# Side-chain swaps in a minibinder against RsgA

The target was the small ribosomal subunit biogenesis GTPase RsgA from Spirochaetota.

Target sequence: MNTNFESLTSLFIYGWNEYLSNAFLPYQNQGYIPLRINREGRGLFWGTDGQQQLLLERSGTFQNMQDLGIQPSPVVGDWCAVQPYASDRGLIEAVLPRGTTFHKPVVHEQYGIEGEALAVVANVEFGAIVMDAVHDFNLRRIERFVSLLHAEAIQPLLILTKIDLLEEPESYRARVLSRFPDLPVFLVDSLSAVGIQQLLSYLQPTTTLMLIGLSGAGKSTLLNCLSNAMVAKTGEVRAQDGRGRHTTTSRQLYLLPNGTILIDTPGLRAVGMNSNSGDVEESFSDIYALAQGCKFSDCTHTGEPGCAVQAALLAGEIEQDRFLNFLELRGEAQSYEEIMARRKQKDKALGKLLYHYRRGSHEYD

Starting minibinder: SELEEMLEVLERMLKVLEKIMERIEKKRKEGGGDDAEKLRKIYNALLRLFSIVYKEYMKVKFKNMIEQQEEDDDDDDDD

Every structure and outcome described here was predicted by computation, and none was measured in a binding experiment.

## S to E at position 51

The first candidate changed S to E at position 51, in the binder's second helix, and predicted affinity rose. Serine had rested against target F12, and glutamate kept that contact, while binder K55 gained one with target T206. The longer side chain may have offered more surface to the aromatic ring, and glutamate also generally suits a helix better than serine does. This candidate became the template, the design on which further swaps were made and against which they were judged.

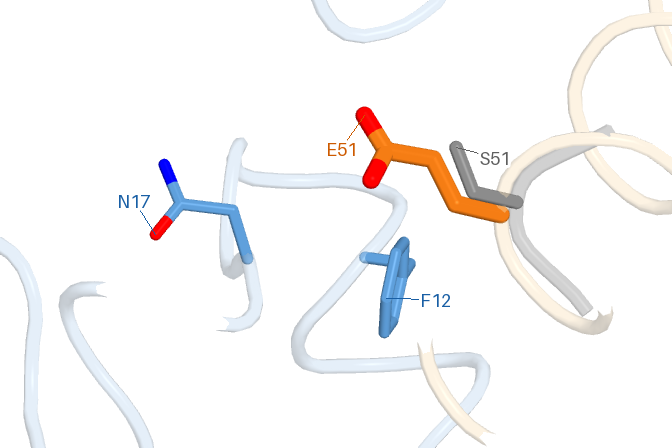
S to E at position 51 beside target F12 and N17, with the old side chain in gray, the new one in orange and target residues in blue. Throughout, dashed lines are the polar contacts of just the one model drawn; some don't hold up in repeat predictions, and the text doesn't count them.

## E to W at position 18, R to T at 40 and F to H at 50

Swapping E to W at position 18, R to T at 40 and F to H at 50 made predicted affinity fall sharply, and the binder could no longer be placed reliably. In the template, binder E18, on the first helix, had touched target F5 and L8 and hydrogen-bonded to T9. Binder R40 had hydrogen-bonded to target S21 and N22, and binder F50 had lain against target L8, T9 and F12. Polar and hydrophobic contacts were disturbed together, so no single swap could be blamed. The template was retained.

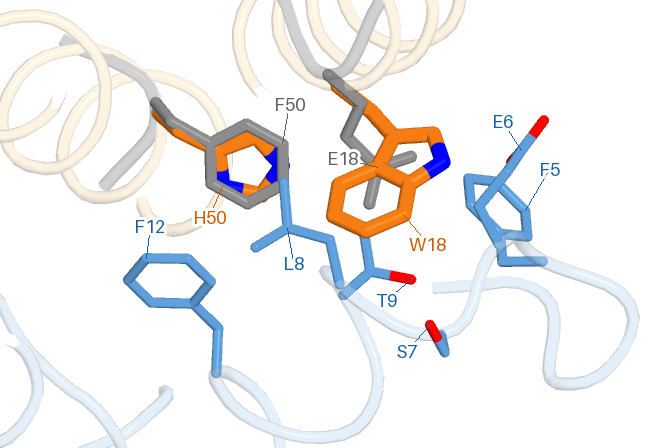
E to W at position 18 and F to H at 50, with target F5, E6, S7, L8, T9 and F12.

## R to K at position 40, L to I at 47 and F to L at 62

The modelled interface deteriorated greatly with R to K at position 40, L to I at 47 and F to L at 62, all in the second helix. Lysine stayed against target L25 but lacked arginine's hydrogen bonds to S21 and N22. Isoleucine kept target F12 and E18 but lost L8, and leucine at 62 kept target L200 and N258 but lost P257. Each swap preserved broad chemical character while changing reach or shape, and these small losses probably added up. None was carried forward.

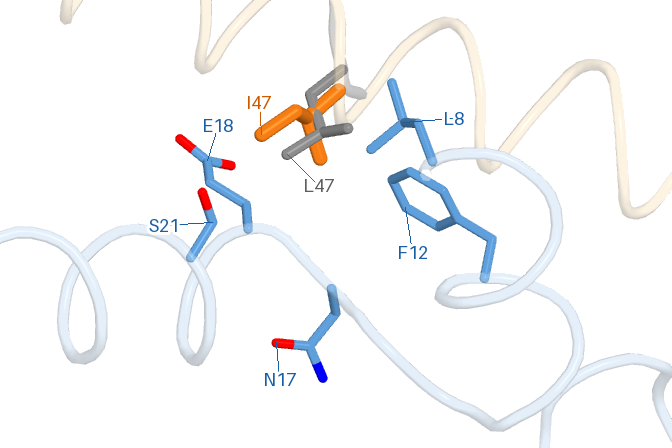
L to I at position 47, with target L8, F12, N17, E18 and S21.

## K to R at position 59

K to R at position 59 left predicted affinity essentially unchanged. Arginine remained against target P205, in a loop facing the second helix, but did not reproduce lysine's hydrogen bond to neighbouring Q204. That bond apparently contributed little, and the template kept its lysine.

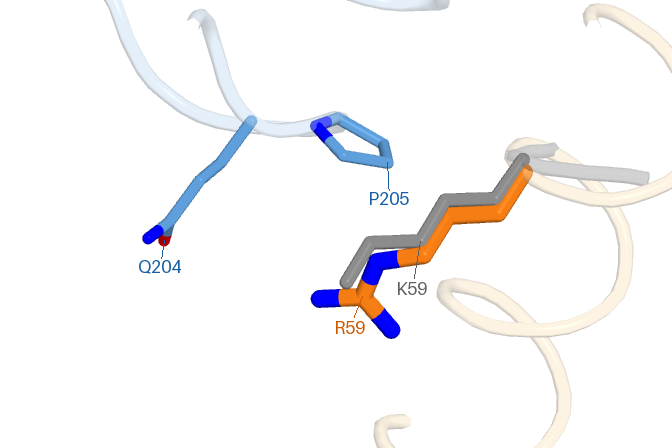
K to R at position 59, with target Q204 and P205.

## M to G at position 21, E to M at 25 and E to Q at 70

A candidate combining M to G at position 21, E to M at 25 and E to Q at 70 suffered a large fall in predicted affinity, with no dependable binding arrangement. Binder M21 had covered target F5 and L8, whereas the two glutamates had only grazed the target. Glycine removes a hydrophobic side chain and tends to destabilize helices, making it the likeliest cause, although it was not tested alone. The candidate was discarded.

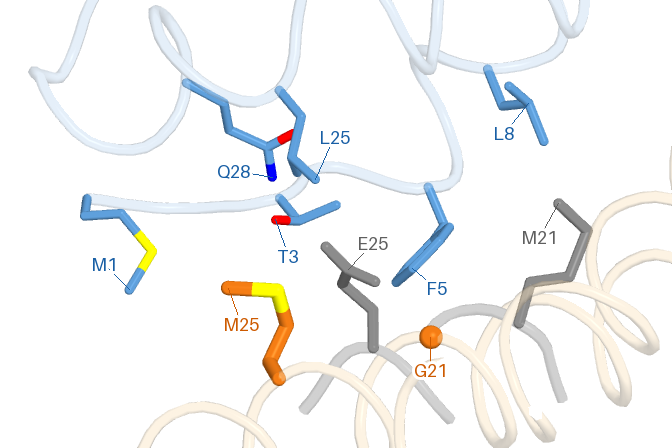
E to M at position 25 and M to G at 21, overlaid on the template's pose, with target M1, T3, F5, L8, L25 and Q28.

## L to Y at position 14, M to L at 58 and F to W at 62

With L to Y at position 14, M to L at 58 and F to W at 62, the modelled interface improved. Leucine at 14, in the first helix, had made no lasting contact. Tyrosine reached target F5 and L8 and hydrogen-bonded to the backbone of T3 and N4, an arrangement suited to a ring tipped with a hydroxyl. Leucine at 58 preserved the contact with target P205, and tryptophan at 62 preserved those with L200, P257 and N258.

The binder also shifted on the target. Its L7, L10 and F50 came against target F5, while its E18 and M21 left target L8, and the hydrogen bond to target T9 disappeared. Tyrosine offered the most visible explanation for the gain, but its share could not be separated. All three swaps entered the template.

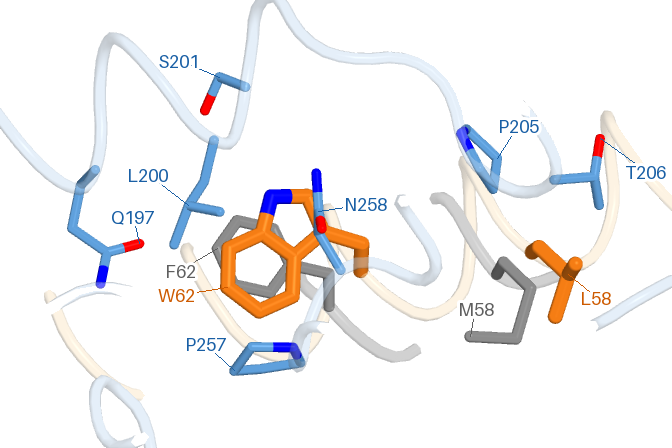
F to W at position 62 and M to L at 58, with target Q197, L200, S201, P205, T206, P257 and N258.

## M to F at position 21, L to K at 47 and Y to T at 54

Predicted affinity dropped steeply after M to F at position 21, L to K at 47 and Y to T at 54, and the complex became too uncertain to interpret. Binder M21 by then only brushed target L25. Binder L47, however, had sat against target L8, F12 and E18, and binder Y54 against target T9, F12 and I13. Lysine might have paired with target E18, but it also brought a charge to a largely hydrophobic patch, just as threonine reduced the cover at 54. Either could have contributed, and the template stood.

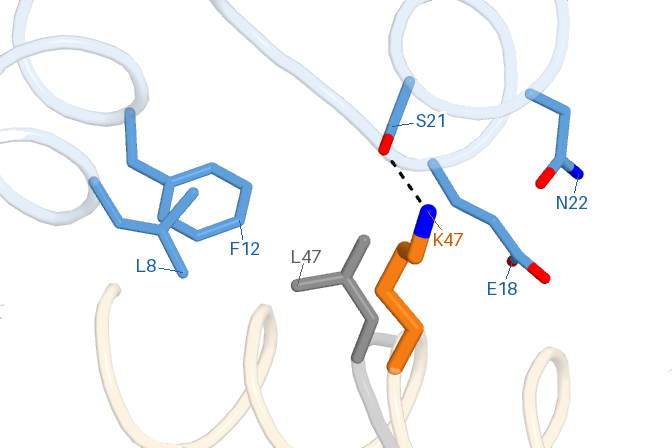
L to K at position 47, with target L8, F12, E18, S21 and N22.

## L to D at position 7, L to I at 47 and Y to G at 54

L to D at position 7, L to I at 47 and Y to G at 54 caused a severe deterioration of the modelled interface, leaving the binder's position unresolved. Aspartate put a charge where leucine had touched target F5, and glycine removed the side chain that had met target T9, F12 and I13. Isoleucine at 47 had now appeared in two poorly scoring candidates, but always with other swaps, so its own effect remained unknown. All three were dropped.

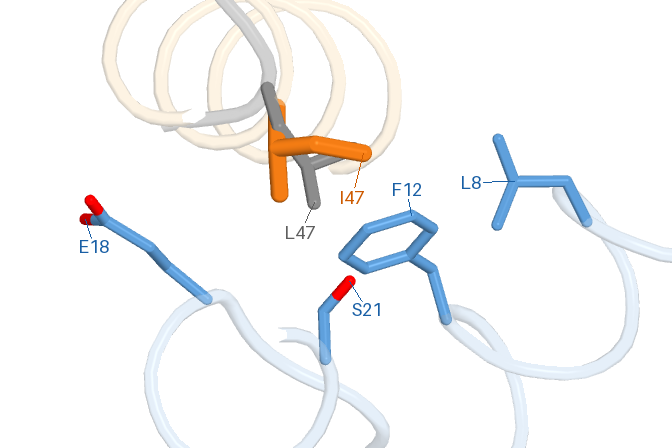
L to I at position 47, with target L8, F12, E18 and S21.

## F to H at position 50

On its own, F to H at position 50 produced a large fall in predicted affinity, and no trustworthy complex emerged. Phenylalanine had nestled among target F5, L8, T9 and F12, along one helical face. Histidine is also aromatic, but it is smaller and more polar, and burying its nitrogens without hydrogen-bond partners is costly. The site therefore seemed to need a hydrophobic ring. This swap may also have been enough to explain the earlier triple that contained it. Phenylalanine stayed.

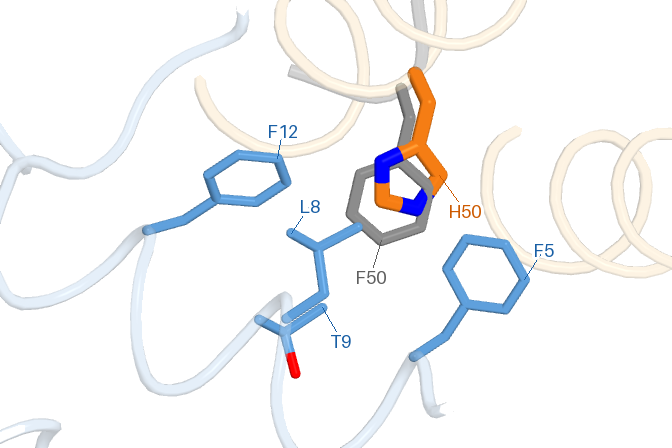
F to H at position 50, with target F5, L8, T9 and F12.

## L to V at position 17

Predicted affinity fell with L to V at position 17. Leucine had made only glancing contact with target L8, and the shorter valine made none that persisted. So small a loss did not fully explain the result, and valine's weaker preference for helices may have mattered too. The template was left as it was.

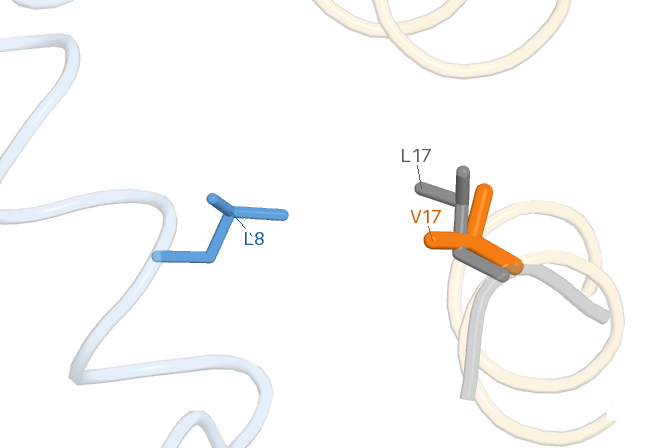
L to V at position 17, with target L8.

## E to K at position 11, Y to V at 54 and K to R at 55

The next candidate carried E to K at position 11, Y to V at 54 and K to R at 55, and its predicted affinity rose. Position 11 touched target F5 with either charge. Valine at 54 kept target F12 but gave up T9 and I13. At 55, lysine had only skimmed target P205 and T206, whereas arginine lay against P205 and hydrogen-bonded to its backbone and to T206. Elsewhere, binder I66 gained contact with target Q197, and binder E51 lost a hydrogen bond to the backbone of target E18.

Arginine's several hydrogen-bond donors suit a loop with exposed oxygens and plausibly drove the gain, though no candidate isolated it. Position 54 evidently did not require a large ring in this setting. The three swaps were adopted together as the new template.

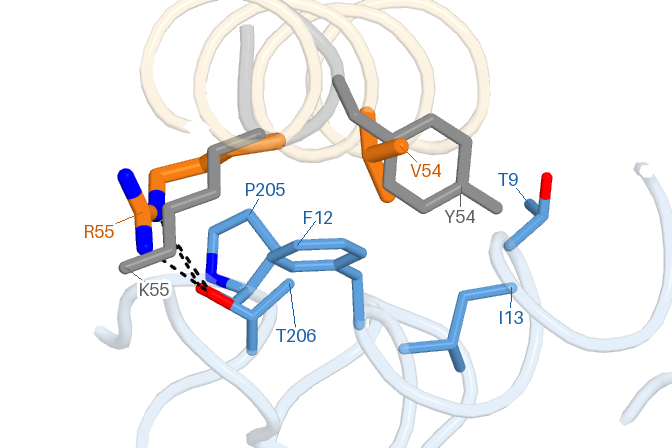
Y to V at position 54 and K to R at 55, with target T9, F12, I13, P205 and T206.

## K to E at position 15

Swapping K to E at position 15 made no appreciable difference to the modelled interface. Neither side chain engaged the target consistently, which probably explained why the charge reversal was tolerated. It was not carried forward.

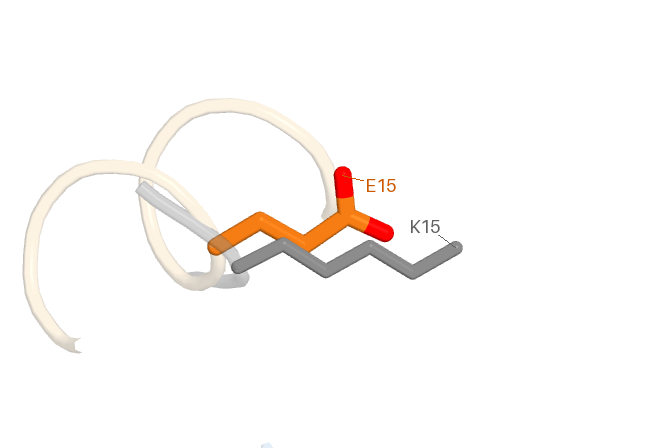
K to E at position 15, with no target residue near enough to be drawn.

## K to E at position 26, K to R at 59 and Q to R at 68

Predicted affinity held level under K to E at position 26, K to R at 59 and Q to R at 68. Positions 26 and 68 stayed clear of the target before and after. Arginine at 59 again kept target P205 without bonding to Q204, and binder Q69 lost contact with target M230. These losses appeared minor, and the template did not change.

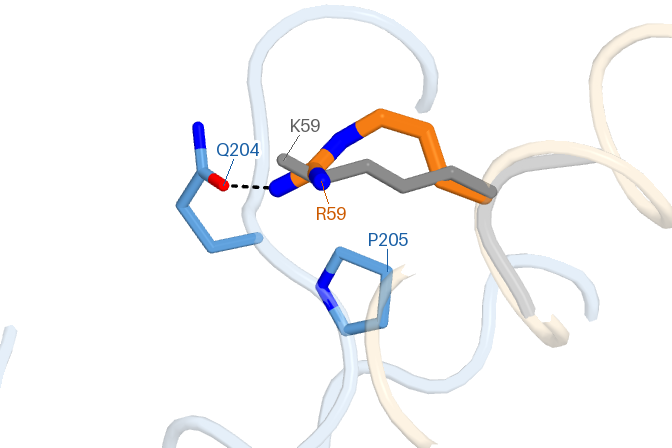
K to R at position 59, with target Q204 and P205.

## R to F at position 40

R to F at position 40 left the modelled interface about as good as before. In this template, arginine no longer had its earlier hydrogen bonds to target S21 and N22 and simply leaned on L25. Phenylalanine kept that contact and added N22, suggesting that a ring could stand in for arginine's aliphatic stem. With no clear gain, arginine was retained.

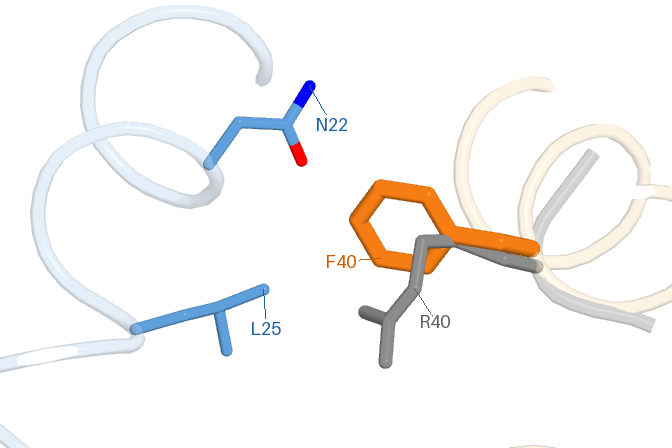
R to F at position 40, with target N22 and L25.

## K to R at position 59 in the updated template

When K to R at position 59 was tried alone on the updated template, predicted affinity again held steady. The contact with target P205 survived and the hydrogen bond to Q204 did not, reinforcing the inference that this bond was dispensable. Lysine remained.

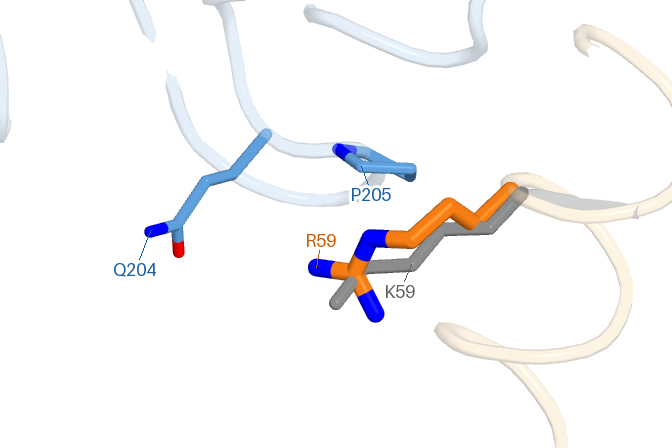
K to R at position 59 in the updated template, with target Q204 and P205.

## R to F at position 40, I to A at 52 and K to R at 59

Combining R to F at position 40, I to A at 52 and K to R at 59 neither raised nor lowered predicted affinity appreciably. Phenylalanine again met target N22 and L25, and position 52 did not engage the target. Arginine at 59 this time kept the hydrogen bond to target Q204. Meanwhile, binder F50 lost target F5, and binder R55 lost its bond to the backbone of target P205. These rearrangements had little net effect, and the template was kept.

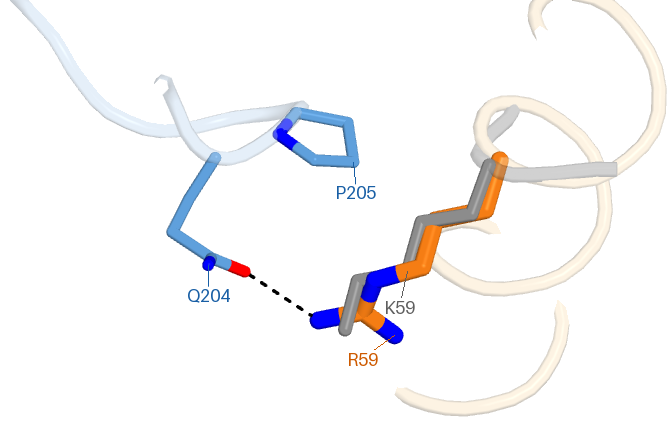
K to R at position 59, from the three-swap candidate, with target Q204 and P205.

## The resulting design and the preferences of the target

The best design carried E to K at position 11, L to Y at 14, S to E at 51, Y to V at 54, K to R at 55, M to L at 58 and F to W at 62. Its predicted affinity was far above that of the starting design, and its interface was modelled with confidence.

Final sequence: SELEEMLEVLKRMYKVLEKIMERIEKKRKEGGGDDAEKLRKIYNALLRLFEIVVREYLKVKWKNMIEQQEEDDDDDDDD

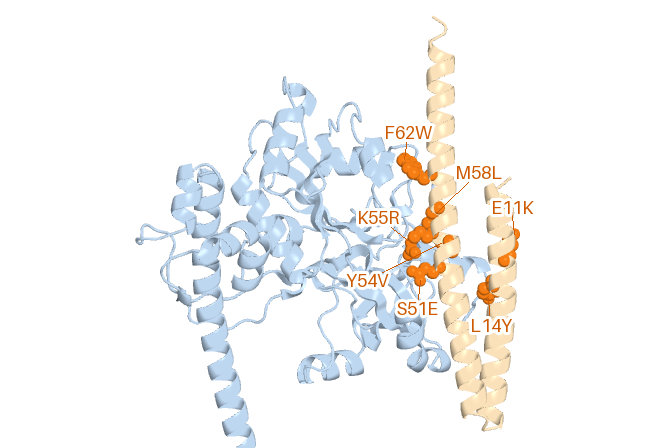
The whole final complex, with the target in pale blue, the binder in pale orange and side chains that differ from the start as orange spheres.

The predictions favored hydrophobic cover for the helical face formed by target F5, L8 and F12. Binder F50 had the clearest individual support and worked with L7, L10, L47 and V54, while K11 and E51 also touched this face. Tyrosine at 14 combined a ring against the patch with hydrogen bonds to the nearby target backbone. Alongside, binder R48 formed a salt bridge with target E18, although that pairing was never tested by a swap.

At the second patch, the predictions favored a long hydrogen-bond donor at binder position 55 for target P205 and T206, leucine at 58 against P205, and a large aromatic at 62. There, tryptophan met target L200, M230, P257 and N258 and hydrogen-bonded to S201. These preferences came from combined swaps and were correspondingly less certain. Position 59 accepted lysine or arginine, position 40 eventually accepted arginine or phenylalanine, and swaps at 15, 26, 52 and 68 appeared neutral.

The predictions argued most directly against a polar ring at binder position 50 and against shortening leucine to valine at 17. More tentatively, they disfavored glycine within the helices, charges at 7 or 47, and trimming several contacting side chains at once.